# Recognition of a histone methyltransferase by a minibinder

The target is histone-lysine N-methyltransferase, H3 lysine-79 specific, from Protostomia.

Target sequence: MIDEIEITSEDVFLDLGSGVGQVVLQMAAATPCKICLGVEKADVPSRYAEQMTASFKKWMGWYGKKYGEYKLLKGDFLTQEYREKITSASIVFVNNFAFGPTVDHSLKERFADLKDGARIVSSKSFCPLNFRITDRNLS

Starting binder: SDEEREAERFALLLYEKVLEIRAWEHPYTISFDDGGPREVPNRNSERSLYGAIVRAAERFARSLLRRR

Backbone model:
């Protein structure tokens, strides 16, 4: 059954590098997530995300469709400000295909503190050997 | 009408993102449990969280394109 892979009202969804916000908006409208968050560093996509939010609200009203809580945030998800937002998420969505090793390492350090039951969806592996390495060394 | 065309344009922007995500060659899911993080091998997208996200987003975007 397709529904056996559950997204529930207990889930907190986080899109790291959310661009103009389509994924966050769609998740808020299509799933029961408690809240859907997006974080985007770049100025141009963040400005378009404001327009996307306005359009989304307008057209959901026109269609008569419900949606859940969401926020499209402008910021660098590797700063201390965002550490708790990452570690509190139950679903992390990240298109990391073009990330370099420094960003990958920083994200993995934060992901080590995710809660039991948390799940990450990514476009590229976060170097599988690092997830199997004990606390002795990060190599 | 003009509103229907604008609403369709918005729906297509959402659908375009679905197509982009579906084009990921090797999506990964990492699950956390009592034993710590475990990478779930890149498998059948139908039975993964990636697949569930894509299907939910696609179903929603298509519902807007059917013209209510």
């Amino acid at each position: 059954m397709i529904d056996e892979i559950e997204i529930t009202s207990e889930d907190v969804f986080l899109d790291l590098g959310s661009g103009v916000g389509q994924v966050v908006l769609q998740m808020a409208a299509a799933t029961p997530c408690k809240i859907c968050l997006g974080v985007e560093k770049a100025d141009v996509p963040s400005r378009y995300a404001e327009q996307m939010t306005a359009s989304f609200k307008k057209w959901m009203g026109w269609y008569g469709k419900k949606y859940g809580e969401y926020k499209l945030l402008k910021g660098d998800f590797l700063t201390q400000e965002y550490r708790e937002k990452i570690t509190s998420a139950s679903i992390v969505f990240v298109n990391n295909f073009a990330f370099g090793p420094t960003v990958d390492h920083s994200l993995k350090e934060r992901f080590a503190d995710l809660k039991d039951g948390a799940r990450i969806v990514s476009s590229k592996s976060f170097c599988p050997l690092n997830f199997r390495i004990t606390d002795r060394n990060l190599s | 009408s003009d509103e229907e065309r604008e609403a369709e344009r918005f729906a297509l922007l959402l659908y375009e993102k679905v197509l982009e995500i579906r084009a990921w060659e090797h999506p990964y899911t990492i699950s956390f449990d009592d034993g710590g993080p475990r990478e779930v091998p890149n498998r059948n997208s139908e039975r993964s969280l990636y697949g569930a996200i894509v299907r939910a987003a696609e179903r929603f975007a298509r519902s807007l394109l059917r013209r209510r």

All structures and effects described here are computed predictions, and none has been confirmed by experiment.

## The first helix and the paired strand

Trial 1 applies K17A/Y28R/R47G/L49I to the starting binder, which serves as the template, the best design so far. Binder Lys17 touches target Gln22 and Val23, Tyr28 lies against target Lys124 and Ser125, Arg47 grazes target Ile5, and Leu49 meets target Ile7, Ile91, Arg119 and Val121. Predicted affinity is essentially unchanged, and the template stays. Ile49 keeps the leucine's partners, while Arg28's new hydrogen bond to Ser125 may offset Ala17's loss of Val23.

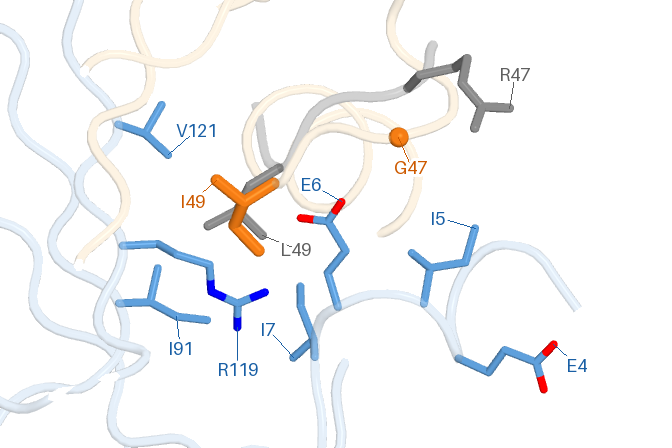
L49I and R47G near target Ile5, Ile7, Ile91, Arg119 and Val121, with old side chains gray, new ones orange and target residues blue. These views use one predicted model apiece and draw its polar contacts as dashes; only those that persist from model to model count as bonds in the text.

Trial 2 makes F10S in the first helix, where the phenylalanine rests against target Met52, Ser55, Phe56 and Trp59. Predicted affinity falls sharply, and no reliable binding arrangement emerges. A small polar serine probably cannot cover this largely hydrophobic patch.

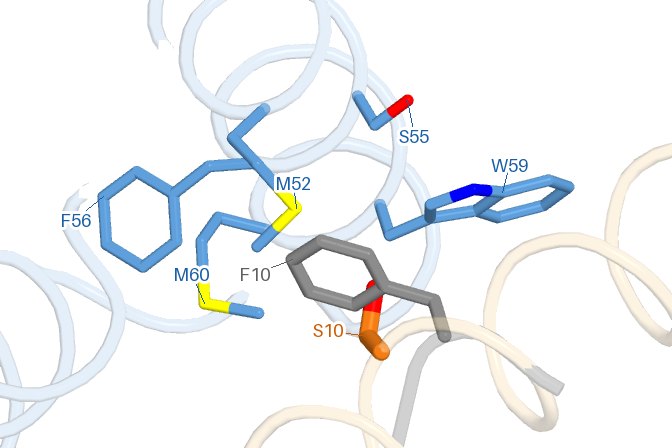
F10S, overlaid on the template's pose, beside target Met52, Ser55, Phe56 and Trp59.

In trial 3, Y28S replaces a strand tyrosine that hydrogen-bonds through its backbone to target Ser122 and touches Lys124 and Ser125. The variant ranks higher and becomes the template. Ser28 keeps the backbone bond and the Ser125 contact but leaves Lys124. Further along, binder Ile30 gains target Phe126 and Leu129, and binder Phe32 gains target Phe131. Removing the bulky ring may let the strand settle against these hydrophobic residues.

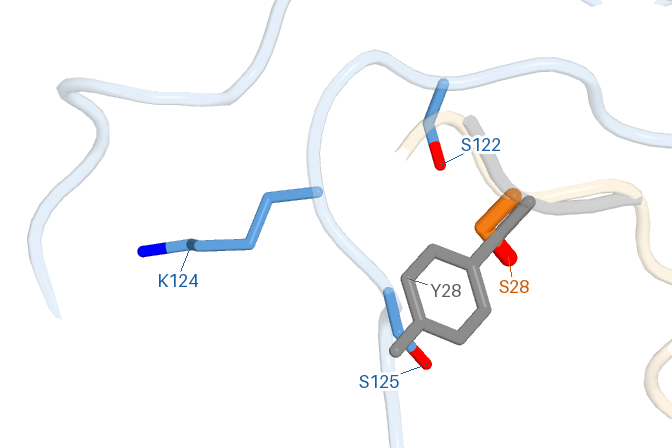
Y28S beside target Ser122, Lys124 and Ser125.

## The second helix and its surroundings

Trial 4, I53M, alters a second-helix residue lying on target Met27, Phe93 and Val121. The predicted effect is neutral, so the mutation is not kept. Methionine retains these partners and reaches target Phe13, while binder Glu6 loses its salt bridge to target Lys58. The site seems to accept either hydrophobic shape.

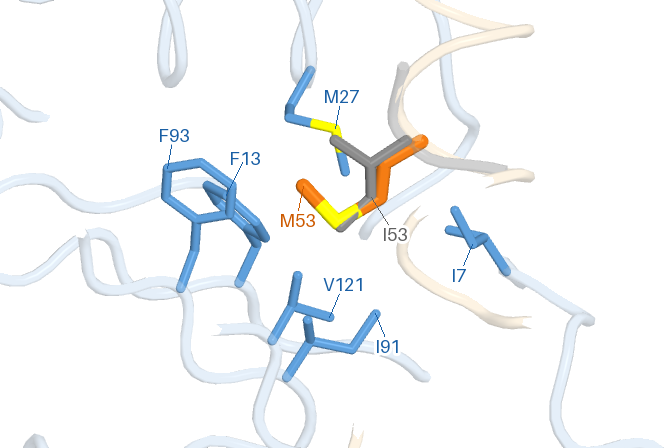
I53M among target Phe13, Met27, Phe93 and Val121.

Trial 5 combines E3K/L14P/D34N/L49W. In the template, Glu3 touches target Trp59 and Trp62, Leu14 touches target Gln22 and Gln26, Asp34 sits near the like-charged target Asp116, and Leu49 occupies its largely aliphatic site. The result is a large predicted loss, with no dependable pose. Proline may disrupt the first helix and tryptophan may crowd position 49, but neither is tested alone.

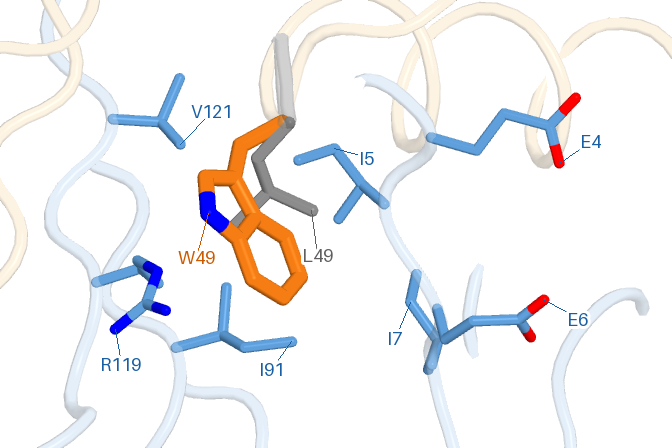
L49W beside target Ile7, Ile91, Arg119 and Val121.

Trial 6 introduces E39W/Y50F/I53V/L64A. Binder Glu39 hydrogen-bonds to target Ser125, Tyr50 and Ile53 share target Val121, and Leu64 lies against target Tyr63 and Lys65. This design ranks far lower. Trp39 loses the hydrogen bond, Val53 falls short of Val121 although Phe50 still reaches it, and Ala64 meets target Trp59 instead of the leucine's partners. Binder Glu6 and Ala7 come off Trp59, suggesting that the helices sit differently.

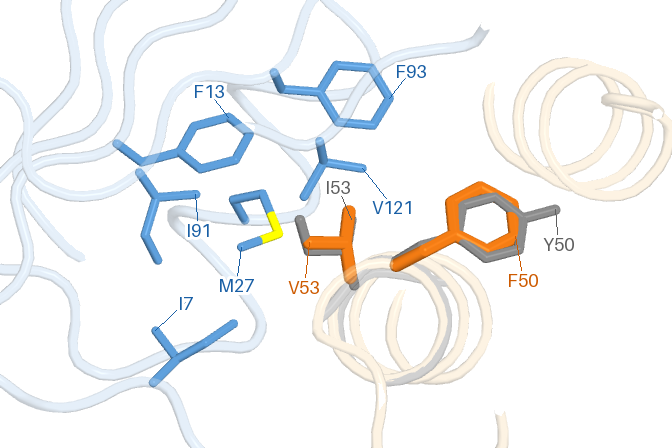
I53V and Y50F near target Met27, Phe93 and Val121.

## Hydrophobic patches along the strand

Trial 7 tests K17H/F32Y/L49E/A57L. Binder Phe32 nestles among target Phe111, Leu114, Ala118, Ile120 and Phe131, Ala57 touches target Gln26, and Lys17 and Leu49 have their original partners. The predicted effect is negative. Leu57 adds target Met27, but His17 loses Val23, Glu49 loses Ile7 and Ile91, and Tyr32 packs against Leu114 alone. Placing a hydroxyl and a carboxylate in hydrophobic surroundings is a plausible cost.

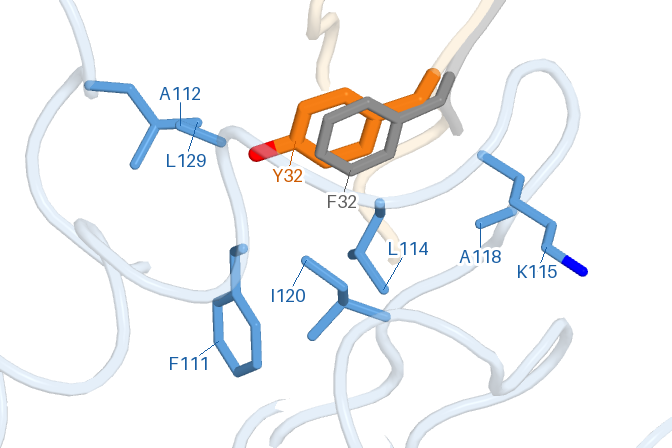
F32Y near target Phe111, Leu114, Ala118 and Ile120.

Trial 8 makes T29F at a strand position that only brushes target Ile120 and Val121. The ranking hardly moves, and the template is retained. The ring finds target Glu4 and Arg119, but binder Ile30 loses target Phe126 and Leu129, so the changes may cancel.

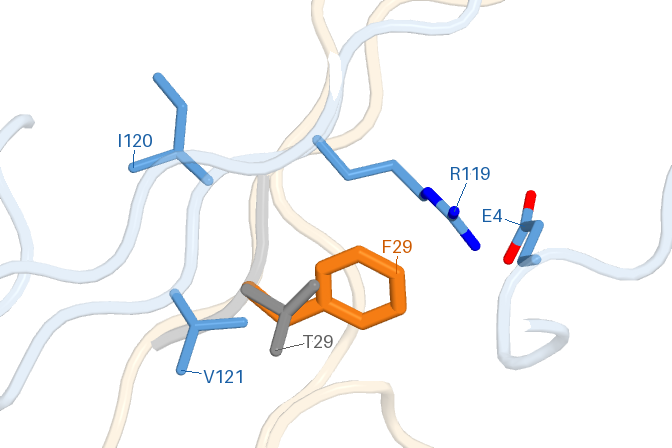
T29F beside target Glu4, Arg119, Ile120 and Val121.

Trial 9 brings L14E/I30F/E39Q/Y50F. Binder Leu14 lies on target Gln22 and Gln26, Ile30 on target Phe126, Leu129 and Phe131, and Tyr50 on target Val121, while Glu39 bonds to target Ser125. Predicted affinity falls. Glu14 gains a hydrogen bond to Gln26 but no longer packs against it, Phe30 trades Phe126 for Ile120, and Gln39 gives up the Ser125 bond. Any of these could contribute.

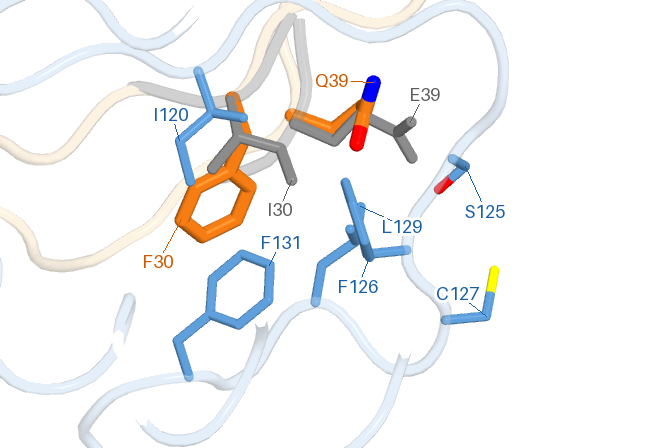
I30F and E39Q near target Ile120, Ser125, Phe126, Leu129 and Phe131.

## Where the helices meet

Trial 10 applies E8R/D33G/V40T/A57F. Binder Glu8 and Val40 have no stable partners, Asp33 grazes target Met1 and Asp116, and Ala57 touches only target Gln26. The outcome is a predicted gain, and all four mutations pass into the template. Phe57 spreads across target Val23, Gln26 and Met27, whereas the other new residues make little or no contact. Broader hydrophobic coverage is a likely explanation, though removing a negative charge near Asp116 could also help, and no variant separates these effects.

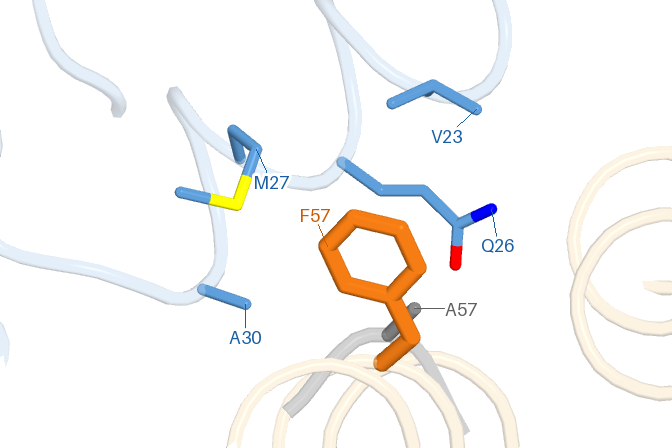
A57F beside target Val23, Gln26, Met27 and Ala30.

Trial 11 makes E3K/E39V/S48I/F60Y. Binder Glu3 touches target Trp59 and Trp62, Glu39 bonds to target Ser125, Ser48 skims target Ile5, and Phe60 rests on target Ala29, Ala30, Met60 and Lys65. The predicted effect is strongly negative. The binder shifts, and none of the new residues holds a lasting contact. A hydroxyl may suit the mostly nonpolar site at position 60 poorly, but the movement obscures the cause.

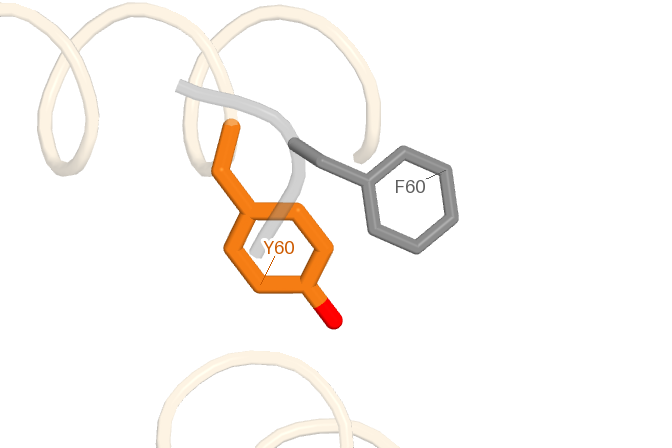
F60Y, with the template overlaid on the variant's pose and no target residue near enough to draw.

In trial 12, E6W replaces a glutamate lying against target Trp59. Predicted affinity drops steeply, leaving no trustworthy pose. Binder Glu3, Ala7 and Phe10 already surround Trp59, so there may be no room for another large ring.

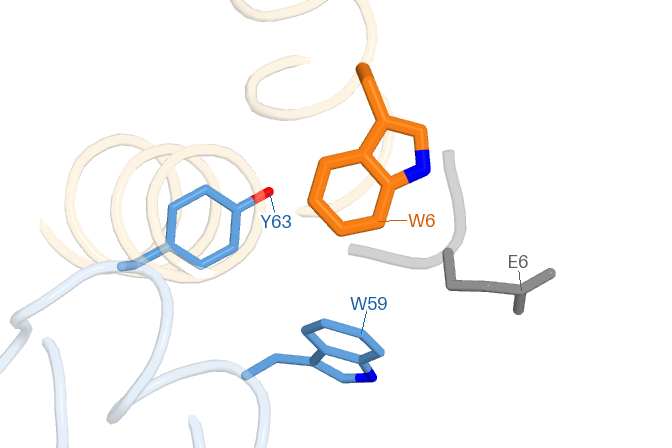
E6W, overlaid on the template's pose, beside target Trp59 and Tyr63.

## The strand and its flanking contacts

Trial 13 combines I21L/S28R/S31D/Y50F. Binder Ile21 touches target Phe93, Ser28 touches target Ser125, Ser31 brushes target Ala118 and Arg119, and Tyr50 meets target Val121. The variant ranks lower. Leu21 nearly loses Phe93 and Arg28 exchanges Ser125 for Lys124, while Asp31 and Phe50 change little. Arginine accompanied a neutral result when it replaced tyrosine in trial 1, so it may simply lack serine's advantage.

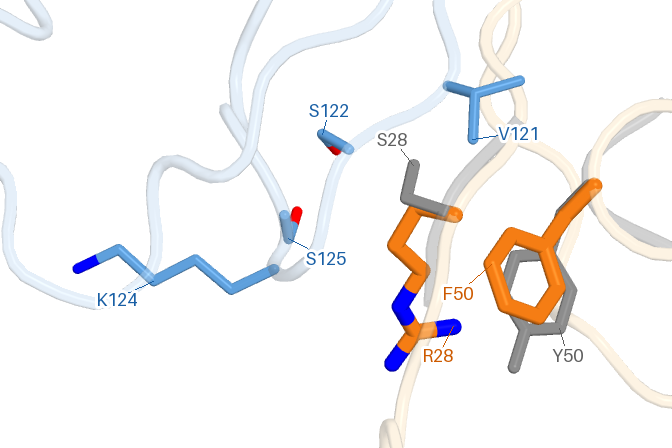
S28R and Y50F near target Val121, Ser122, Lys124 and Ser125.

Trial 14 tests T29V/S31D/L49I/R62L. Binder Thr29 and Ser31 only skim the target strand, Arg62 has no regular partner, and Leu49 now reaches target Ile5 as well as its original neighbours. There is no clear predicted gain or loss, and the template stands. Asp31 meets target Arg119, while Ile49 lets go of Ile5 and Val121. As in trial 1, isoleucine appears tolerable here.

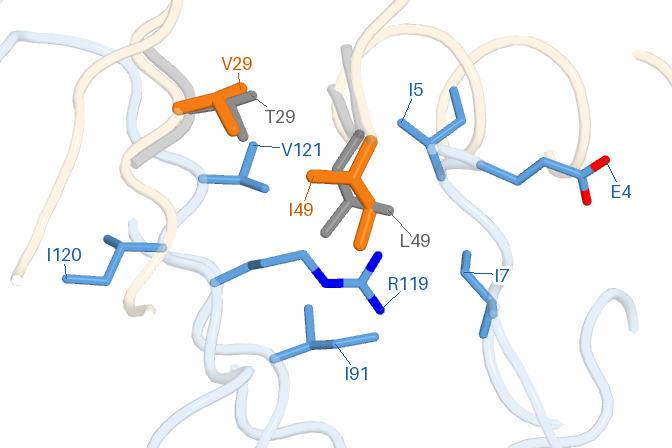
L49I and T29V near target Ile5, Ile7, Ile91, Arg119 and Val121.

Trial 15 introduces F10Y/L14A/F32L/L64A. Binder Phe10 covers the patch around target Phe56, Leu14 lies on target Gln22 and Gln26, Phe32 fills the site at target Phe111, and Leu64 touches target Met60, Tyr63 and Lys65. A large predicted loss follows. Tyr10 keeps its partners, but Ala14 and Ala64 largely disengage, and Leu32 no longer packs against Phe111, Ala118 or Ile120. Shrinking several hydrophobic side chains together probably leaves the interface underfilled.

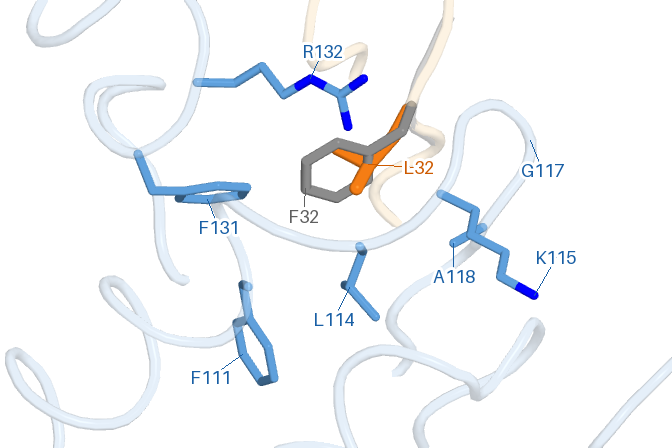
F32L near target Phe111, Leu114, Ala118 and Phe131.

Trial 16 makes K17R/P27L/F32Y/E39R. Binder Lys17 touches target Gln22 and Val23, Pro27 grazes target Ser122 and Ser123, Phe32 sits in its hydrophobic site, and Glu39 bonds to target Ser125. The design ranks far lower. Arg17 adds Gln26 and Leu27 packs against Ser123, but Arg39 loses its partner. Tyr32 gives up Phe111, Phe131 and the backbone bonds to target Gly117 and Ala118, which suggests a loosened strand.

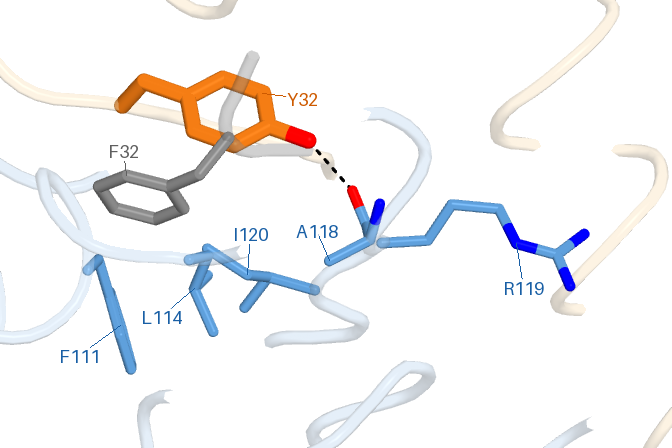
F32Y, with the template overlaid on the variant's pose, near target Phe111, Leu114, Ala118 and Ile120.

Trial 17 applies E4D/S28Y/S31T/F32I. Binder Glu4 touches target Trp62, Ser28 touches target Ser125, Ser31 makes only glancing contact, and Phe32 reaches target Phe111, Ile120 and Phe131. Predicted affinity falls. The shorter Asp4 scarcely meets Trp62, Tyr28 returns to Lys124, and Ile32 keeps its backbone bonds but loses those hydrophobic partners. Undoing the favourable Y28S probably accounts for part of the loss.

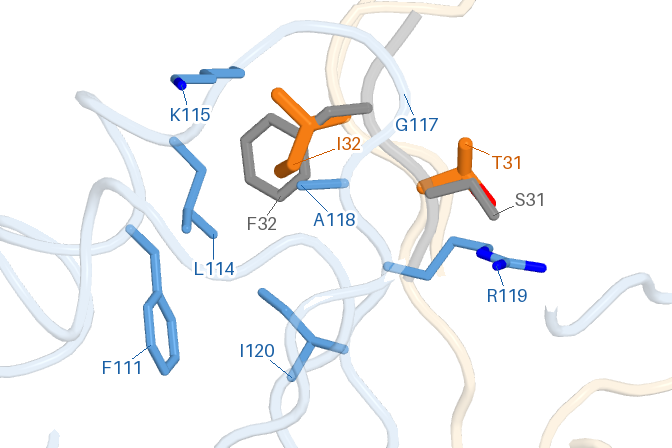
F32I and S31T near target Phe111, Leu114, Ala118, Arg119 and Ile120.

## The complex as a whole

The best design is the template from trial 10, carrying E8R/Y28S/D33G/V40T/A57F. It ranks far higher than the starting binder, and its interface is predicted with confidence.

Final binder: SDEEREARRFALLLYEKVLEIRAWEHPSTISFGDGGPRETPNRNSERSLYGAIVRAFERFARSLLRRR

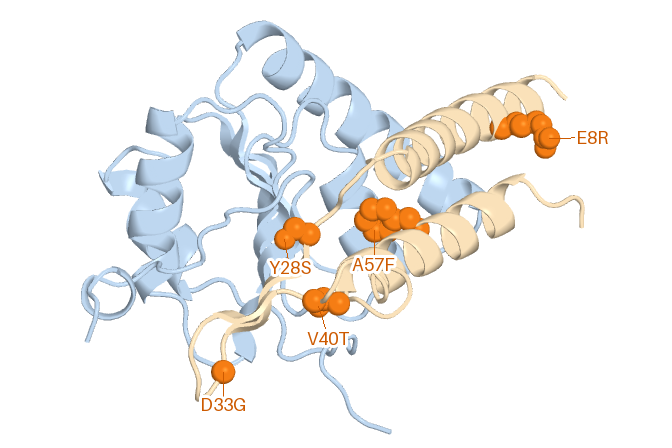
The final complex, with the target pale blue, the binder pale orange and side chains that differ from the start as orange spheres.

The predictions favor a binder that covers the target's helical surface with hydrophobic side chains and pairs with its strand. On the first helix, they favor an aromatic residue at position 10, against target Met52, Phe56 and Trp59. Serine there and tryptophan at position 6 each cause a large predicted loss on their own.

Along the strand, binder residues 28, 30 and 32 form backbone bonds to target Ser122, Ile120, Gly117 and Ala118. A small serine at 28 is the one gain shown in isolation. Phenylalanine appears best at 32, since tyrosine, leucine and isoleucine all lose target Phe111. Nearby, only glutamate among the residues tried at 39 bonds to target Ser125.

On the second helix, the predictions favor leucine or isoleucine at 49, isoleucine or methionine at 53, and probably phenylalanine at 57, over target Val23, Gln26 and Met27. Binder Leu14, Phe60 and Leu64 also seem worth keeping, although that evidence, like that for positions 32 and 39, comes from combined mutations. The changes to avoid appear to be shrinking these hydrophobic residues, putting polar groups into their sites, and adding bulk at positions 6 and 28.